# Changing a nanobody against a phage tail assembly protein

The target is a phage tail assembly protein from Bacillales: MPALQKEATATTNDGLVITFKKPYPFEGKEYTEVNLSQLEQLSGEDMIETDRIFQSEGNFAPVPEMTFAYACILAARASDKPIEFFKGLPLKESVKLKNMVMGFLNN

The starting nanobody, numbered sequentially along its chain: QVQLVESGGGLVQPGGSLRLSCAASGFVFGFYTMNWVRQPPGKGLEWVSAISPRGSYTYYADSVEGRFTIIRDNDKKMVYLQMTSLKTEDTAVYYCARVAGYYRRGRYGVPDPEGQGTQVTVSS

Every structure and outcome here comes from computational prediction, and nothing has been measured in a lab.

## Round 1: Arg54→Met + Ser56→Arg + Arg107→Tyr + Tyr108→Pro

Binder Arg54 and Ser56 hydrogen-bond to target Asp80, and Arg54 also to the target backbone at Arg77 and Ala78. Binder Arg107 and Tyr108 make little contact. Would these changes hurt how the binder sticks?

Prediction: Yes, they are expected to hurt badly.

No reliable pose emerges. One possible cause is that a long arginine cannot replace serine's close hydrogen bond.

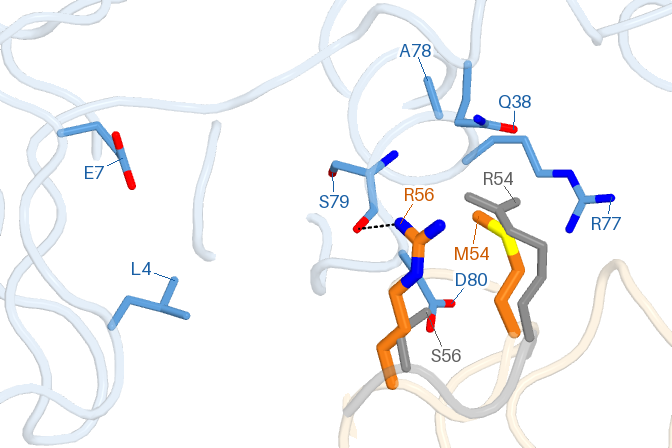
Arg54→Met + Ser56→Arg near target Arg77, Ala78 and Asp80, with old side chains gray, new ones orange and target residues blue. Throughout, dashed lines are the polar contacts of just the one model drawn; a bond that most other predictions lack is treated as absent in the text.

## Round 2: Phe31→Arg + Tyr32→Asp + Tyr57→Thr + Tyr102→Lys

Binder Phe31 rests on target Glu45, Glu49 and Arg77, Tyr57 on target Asp80 and Lys81, and Tyr102 on target Ala76. Binder Tyr32 only grazes the surface. Do these changes give the target a stronger partner?

Prediction: No, a much weaker one.

The binder cannot be placed with confidence. Removing four aromatic rings probably sacrifices too much packing.

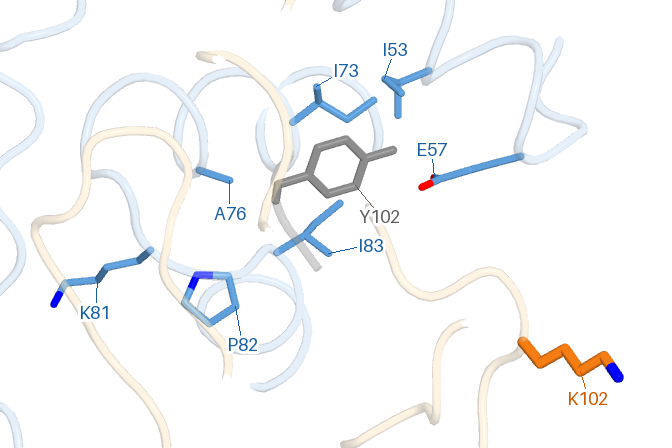
Tyr102→Lys, overlaid on the parent pose, near target Ala76 and Ile83.

## Round 3: Pro53→Lys + Arg54→Lys + Tyr57→Leu + Tyr59→Phe

Binder Arg54 and Tyr57 lie against target Asp80, which binder Pro53 brushes. Binder Tyr59 skims target Glu27 and Pro82. Does binding go up, go down or stay flat?

Prediction: Down, sharply.

The pose is uncertain. Losing a rigid proline and a flat ring may unsettle this loop, though neither change is tested alone.

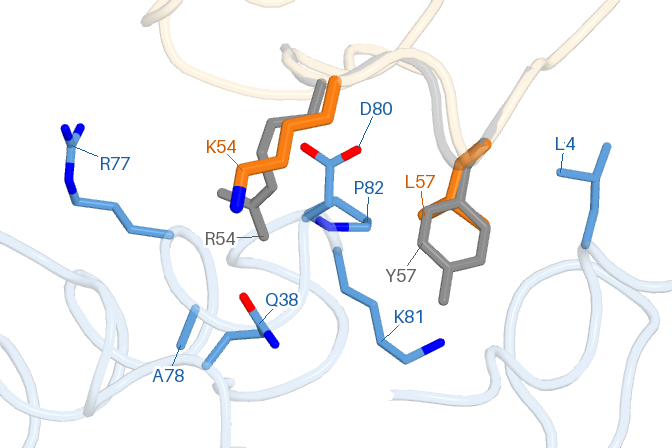
Arg54→Lys + Tyr57→Leu, overlaid on the parent pose, near target Asp80 and Lys81.

## Round 4: Arg54→Gln + Tyr59→Glu + Ala100→Pro + Gly106→Asp

Binder Arg54 holds target Asp80 and the nearby backbone. Binder Tyr59 is peripheral, Ala100 just reaches target Ile53, and Gly106 has no lasting contact. Do these changes cost us any binding?

Prediction: No, they gain a great deal, and this variant becomes the parent sequence.

Binder Gln54 keeps the contacts with target Asp80, and Pro100 presses against target Ile53. Binder Val28 now meets target Glu45 and Glu49, and Phe31 trades target Glu45 for Thr50, while some packing elsewhere is lost. Proline may stiffen its loop and cover a hydrophobic spot, but the gain belongs to the four changes together.

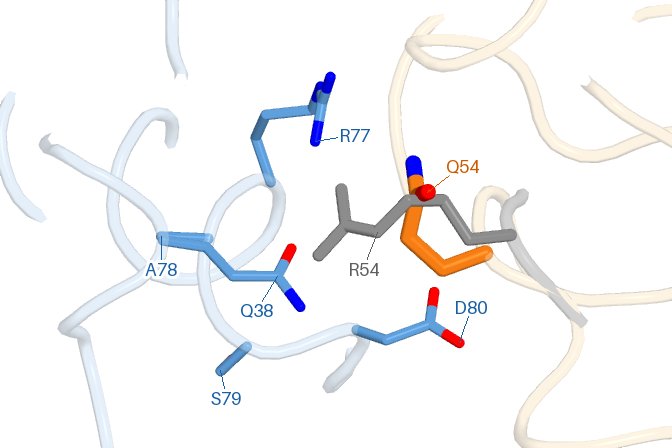
Arg54→Gln near target Arg77, Ala78 and Asp80.

## Round 5: Val28→Tyr + Gln54→Lys + Glu59→Tyr + Pro100→Ser

Binder Val28 touches target Glu45 and Glu49, Gln54 target Asp80, and Pro100 target Ile53. Binder Glu59 has no regular partner. Do these changes make a better binder?

Prediction: No, a far worse one.

No dependable pose is found. Serine may lack proline's rigidity and nonpolar surface, and tyrosine may be too large at position 28.

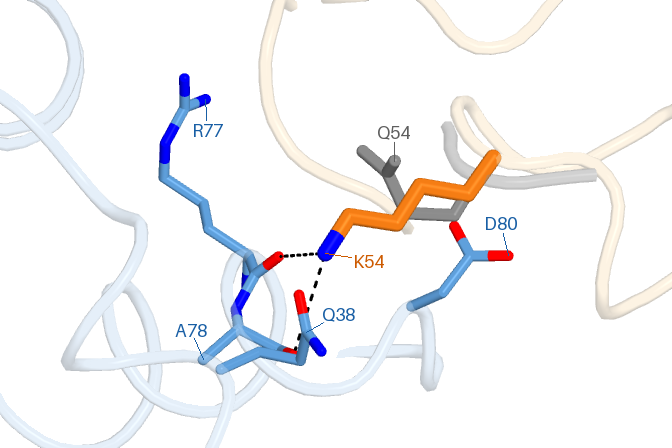
Gln54→Lys near target Arg77 and Asp80.

## Round 6: Val28→Asn + Tyr102→Phe

Binder Val28 sits against acidic target Glu45 and Glu49. Binder Tyr102 lies along target Asp80, Lys81 and Pro82 and pairs backbone to backbone with target Ile83. Would these changes weaken the grip?

Prediction: No, they should help, and both join the parent sequence.

Binder Asn28 hydrogen-bonds to target Asp46 and the backbone of target Glu45. Binder Phe102 keeps the tyrosine's contacts, while Tyr57 loses its hydrogen bond to target Lys81. An amide that donates hydrogen bonds plausibly suits the acidic helix better than valine, although either change could contribute.

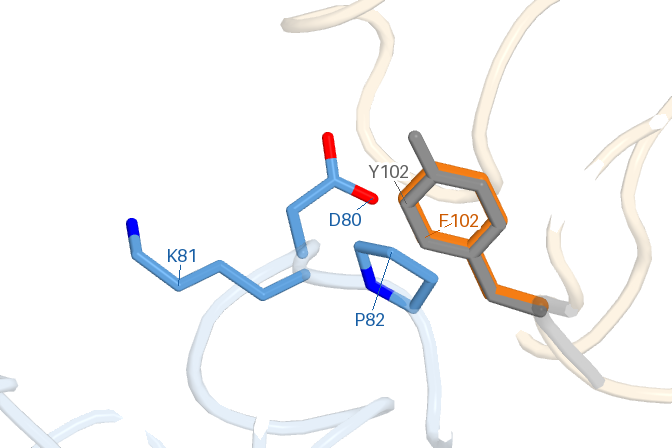
Tyr102→Phe beside target Asp80, Lys81 and Pro82.

## Round 7: Phe31→Asn + Ser52→Arg + Ser56→Asn + Tyr103→Lys

Binder Phe31 nestles among target residues including Thr50, Ile53 and Ile73. Both binder serines hydrogen-bond to target Asp80, and Tyr103 to target Glu57. Does the target get a stronger partner than the parent sequence?

Prediction: No, a far weaker one.

The binder finds no convincing placement. Asparagine probably fills the ring's niche poorly, and larger residues may crowd target Asp80.

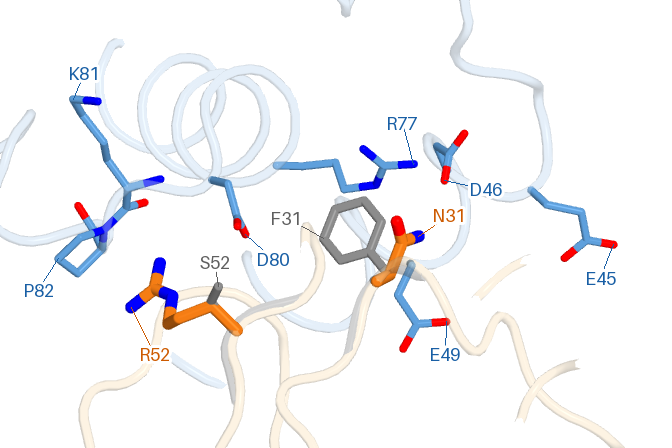
Phe31→Asn + Ser52→Arg, overlaid on the parent pose, near target Glu49, Arg77 and Asp80.

## Round 8: Thr33→Asn + Gln54→Met + Gly101→Phe + Phe102→Tyr

Binder Thr33 has no lasting contact, and Gly101 grazes target Ile53. Binder Gln54 and Phe102 both lean on target Asp80. Is binding up, down or flat?

Prediction: Down, by a lot.

The pose shifts. Binder Phe101 meets target Ile53, Ala76 and Arg77, while Tyr102 loses the backbone pairing with target Ile83 and Phe31 leaves target Thr50 and Ile53. Binder Met54 keeps glutamine's contacts. The added ring may displace Phe31, so new packing can come at the expense of old.

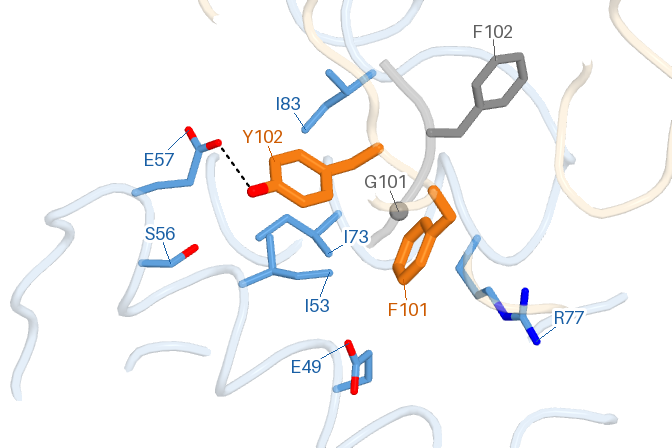
Gly101→Phe + Phe102→Tyr near target Ile53, Arg77 and Ile83.

## Round 9: Tyr57→Ile + Phe102→Ile + Tyr103→Val + Arg104→Asp

The three binder rings cover the target stretch from Asp80 to Ile83. Binder Arg104 forms a salt bridge with target Glu27 and touches target Glu84. Do these changes cost us anything?

Prediction: Yes, much binding is lost.

There is no trustworthy pose. Aspartate would likely repel the two glutamates, and branched side chains may cover less surface than rings.

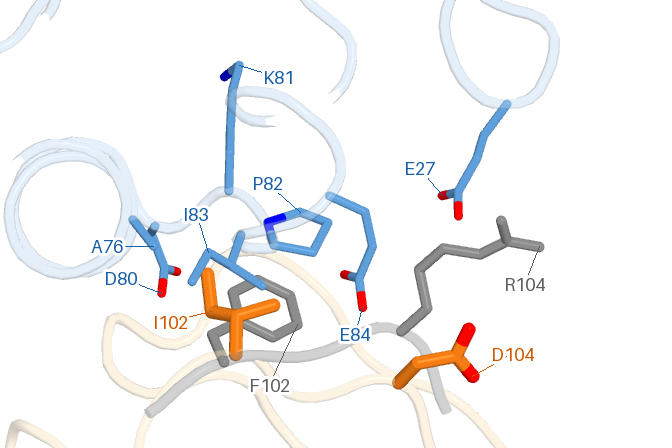
Phe102→Ile + Arg104→Asp, overlaid on the parent pose, near target Glu27, Pro82 and Glu84.

## Round 10: Gly30→Leu + Tyr103→His

The backbone of binder Gly30 hydrogen-bonds to target Arg77. Binder Tyr103 hydrogen-bonds to target Glu57 and rests on target Ile83. Does this pair improve the binder?

Prediction: No, it makes it worse.

Binder His103 keeps both partners and adds a hydrogen bond to target Glu84, and binder Gln54 gains bonds too. However, Leu30 loses the bond to target Arg77, binder Asn28 loses target Asp46, and binder Tyr32 loses target Glu49. Those losses may outweigh the gains.

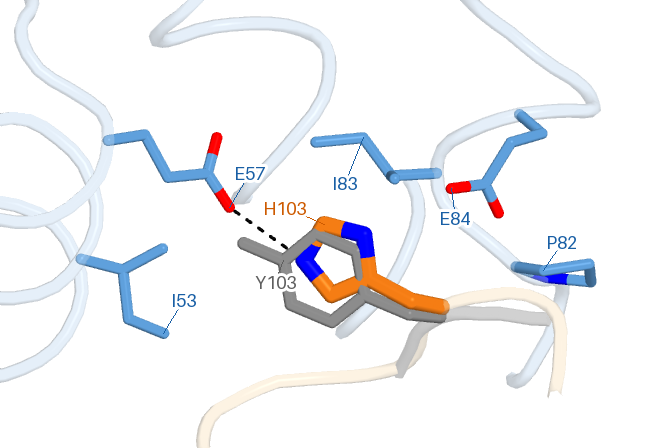
Tyr103→His near target Glu57, Ile83 and Glu84.

## Round 11: Phe31→Tyr + Pro100→Arg

Binder Phe31 is tucked between target helices, and both it and binder Pro100 touch target Ile53. Would these changes hurt binding?

Prediction: Yes, severely.

The pose moves, leaving binder Tyr31 without stable contact. Binder Arg100 forms a salt bridge with target Glu27, and Tyr103 moves onto target Ile53 and Ile73. The niche may not accept a hydroxyl, or arginine may pull the binder out of position.

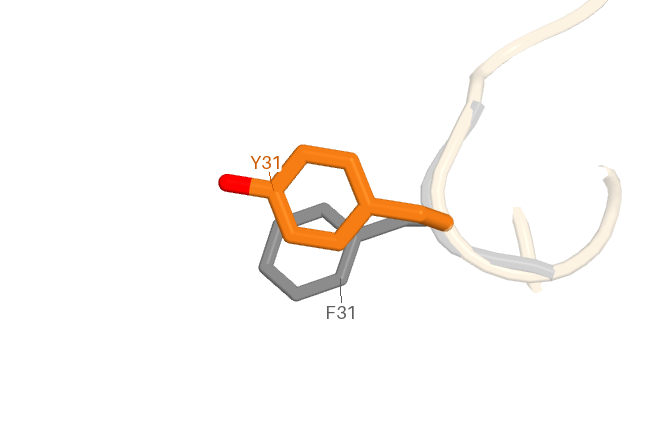
Phe31→Tyr, with the old binder overlaid on the new pose and no target residue near enough to draw.

## Round 12: Ser56→Thr + Tyr57→Lys

Binder Ser56 hydrogen-bonds to target Asp80 through backbone and side chain, and Tyr57 covers target Asp80 and Lys81. Is this variant a stronger partner?

Prediction: No, a much weaker one.

Its placement is unresolved. Threonine's extra methyl may crowd a tight turn, and the new lysine may be repelled by target Lys81.

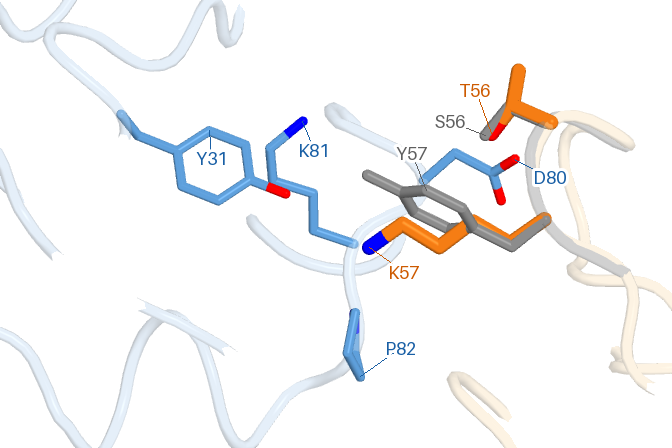
Ser56→Thr + Tyr57→Lys, overlaid on the parent pose, near target Asp80 and Lys81.

## Round 13: Gly30→Asp + Tyr32→Phe

Binder Gly30 offers its backbone to target Arg77, while Tyr32 both rests on and hydrogen-bonds to target Glu49. Up, down or flat?

Prediction: Roughly flat, and the parent sequence stays.

Binder Asp30 preserves the backbone bond. Binder Phe32 keeps the packing without the hydrogen bond, and Gln54 gains a bond to the backbone of target Arg77. The hydroxyl seems dispensable, unless that gain masks its loss.

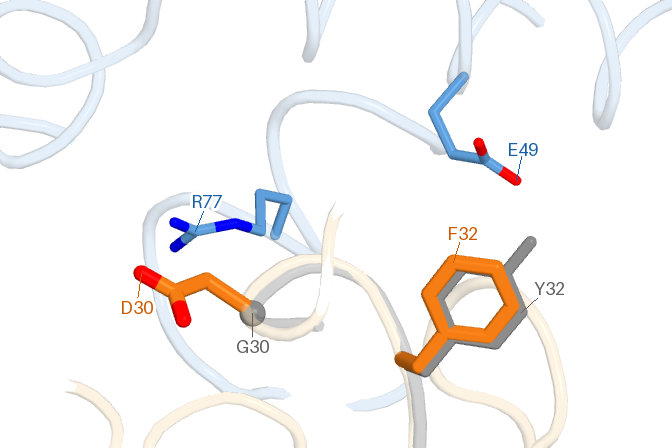
Gly30→Asp + Tyr32→Phe beside target Glu49 and Arg77.

## Round 14: Asn28→Asp + Tyr57→Arg + Gly101→Arg + Arg104→His

Binder Asn28 bonds to target Asp46, Tyr57 lies on target Lys81, Gly101 brushes target Ile53, and Arg104 pairs with target Glu27. Is there a cost in binding?

Prediction: Yes, a heavy one.

No pose is convincing. In the parent arrangement, positions 28 and 57 would face like charges, and histidine would probably give up the salt bridge.

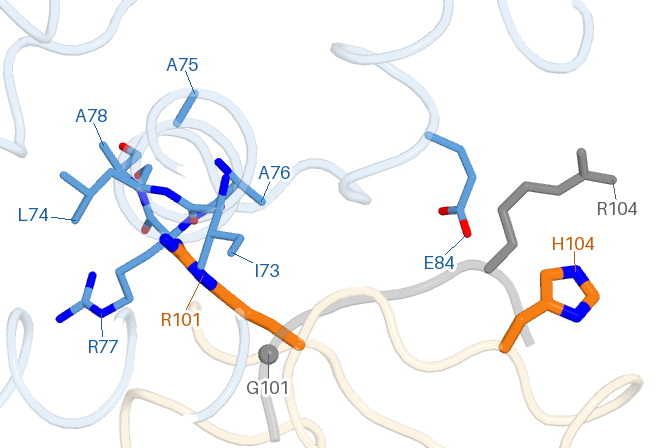
Gly101→Arg + Arg104→His, overlaid on the parent pose, near target Ile73, Arg77 and Glu84.

## Round 15: Asn28→Val + Gln54→Lys + Pro100→Ala + Phe102→Tyr

These binder residues meet target Asp46, Asp80, Ile53 and Ile83, respectively. Does changing them make a better binder?

Prediction: No, a much worse one.

The binder docks differently. Its Val28 lands on target Ile53 and its Tyr102 on target Glu84, Lys87 and Gly88, while Lys54 still holds target Asp80. Three changes restore starting residues, which probably undoes earlier gains.

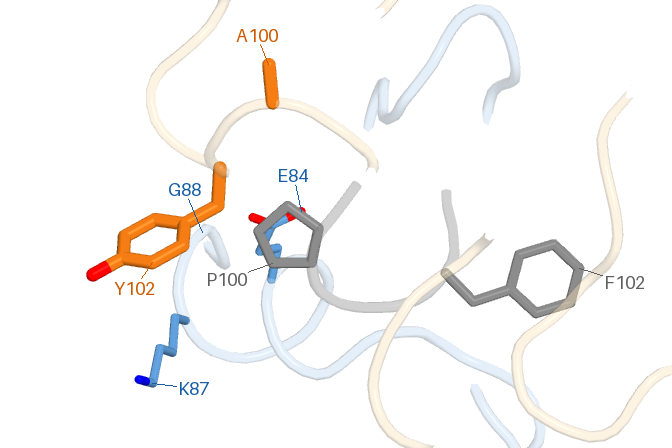
Pro100→Ala + Phe102→Tyr, with the old binder overlaid on the new pose, near target Glu84, Lys87 and Gly88.

## Round 16: Gln54→Lys + Phe102→Tyr + Tyr103→Arg + Arg107→Tyr

Binder Gln54 and Phe102 touch target Asp80, Tyr103 bonds to target Glu57, and Arg107 forms a salt bridge with target Glu84. Would these changes loosen the hold?

Prediction: Yes, greatly.

Binder Arg103 forms salt bridges with target Glu57 and Glu84 but sits near positive target Lys87. Binder Tyr107 lacks the old salt bridge, Tyr102 keeps only its backbone pairing, and Phe31 loses target Thr50 and Ile73. The new charge pairs apparently cannot repay these losses.

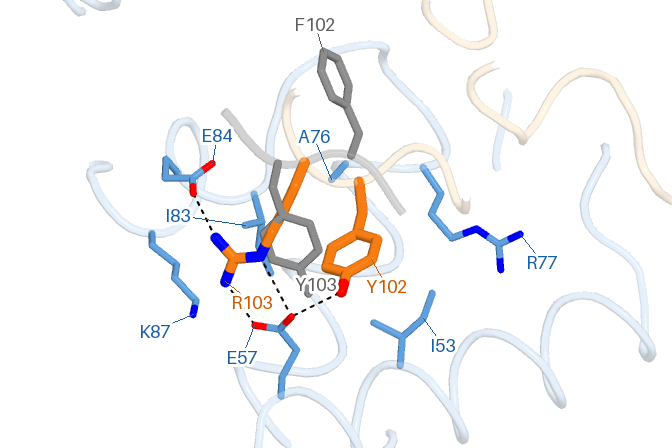
Phe102→Tyr + Tyr103→Arg near target Glu57, Glu84 and Lys87.

## What does this target want?

The best design comes from round 6 and is predicted to bind far better than the start. It carries Val28→Asn + Arg54→Gln + Tyr59→Glu + Ala100→Pro + Tyr102→Phe + Gly106→Asp.

Its sequence: QVQLVESGGGLVQPGGSLRLSCAASGFNFGFYTMNWVRQPPGKGLEWVSAISPQGSYTEYADSVEGRFTIIRDNDKKMVYLQMTSLKTEDTAVYYCARVPGFYRRDRYGVPDPEGQGTQVTVSS

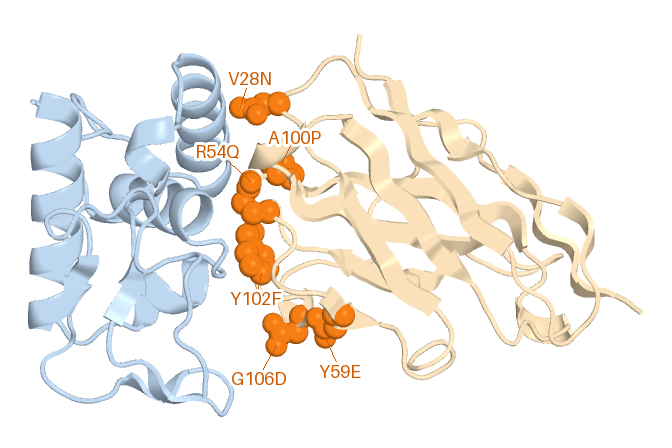
The final complex, with the target pale blue, the binder pale orange and side chains that differ from the start as orange spheres.

Every round combines changes, so single-position preferences are inferences. Against the target helices, the predictions favor a binder with a hydrogen-bond donor at 28, phenylalanine at 31, a ring at 32 and proline at 100. Around target Asp80, they favor small serines at binder positions 52 and 56, supported by Gln54, Gly55 and Tyr57. Along target Pro82 to Glu84, they favor binder Phe102 with its backbone pairing, Tyr103 reaching target Glu57, and arginines at 104 and 107 facing target Glu27 and Glu84.

They disfavor variants that replace the contacting rings with non-aromatic residues, enlarge binder positions 52, 56 or 101, put acids at 28 or 104, or gain salt bridges while dislodging binder Phe31.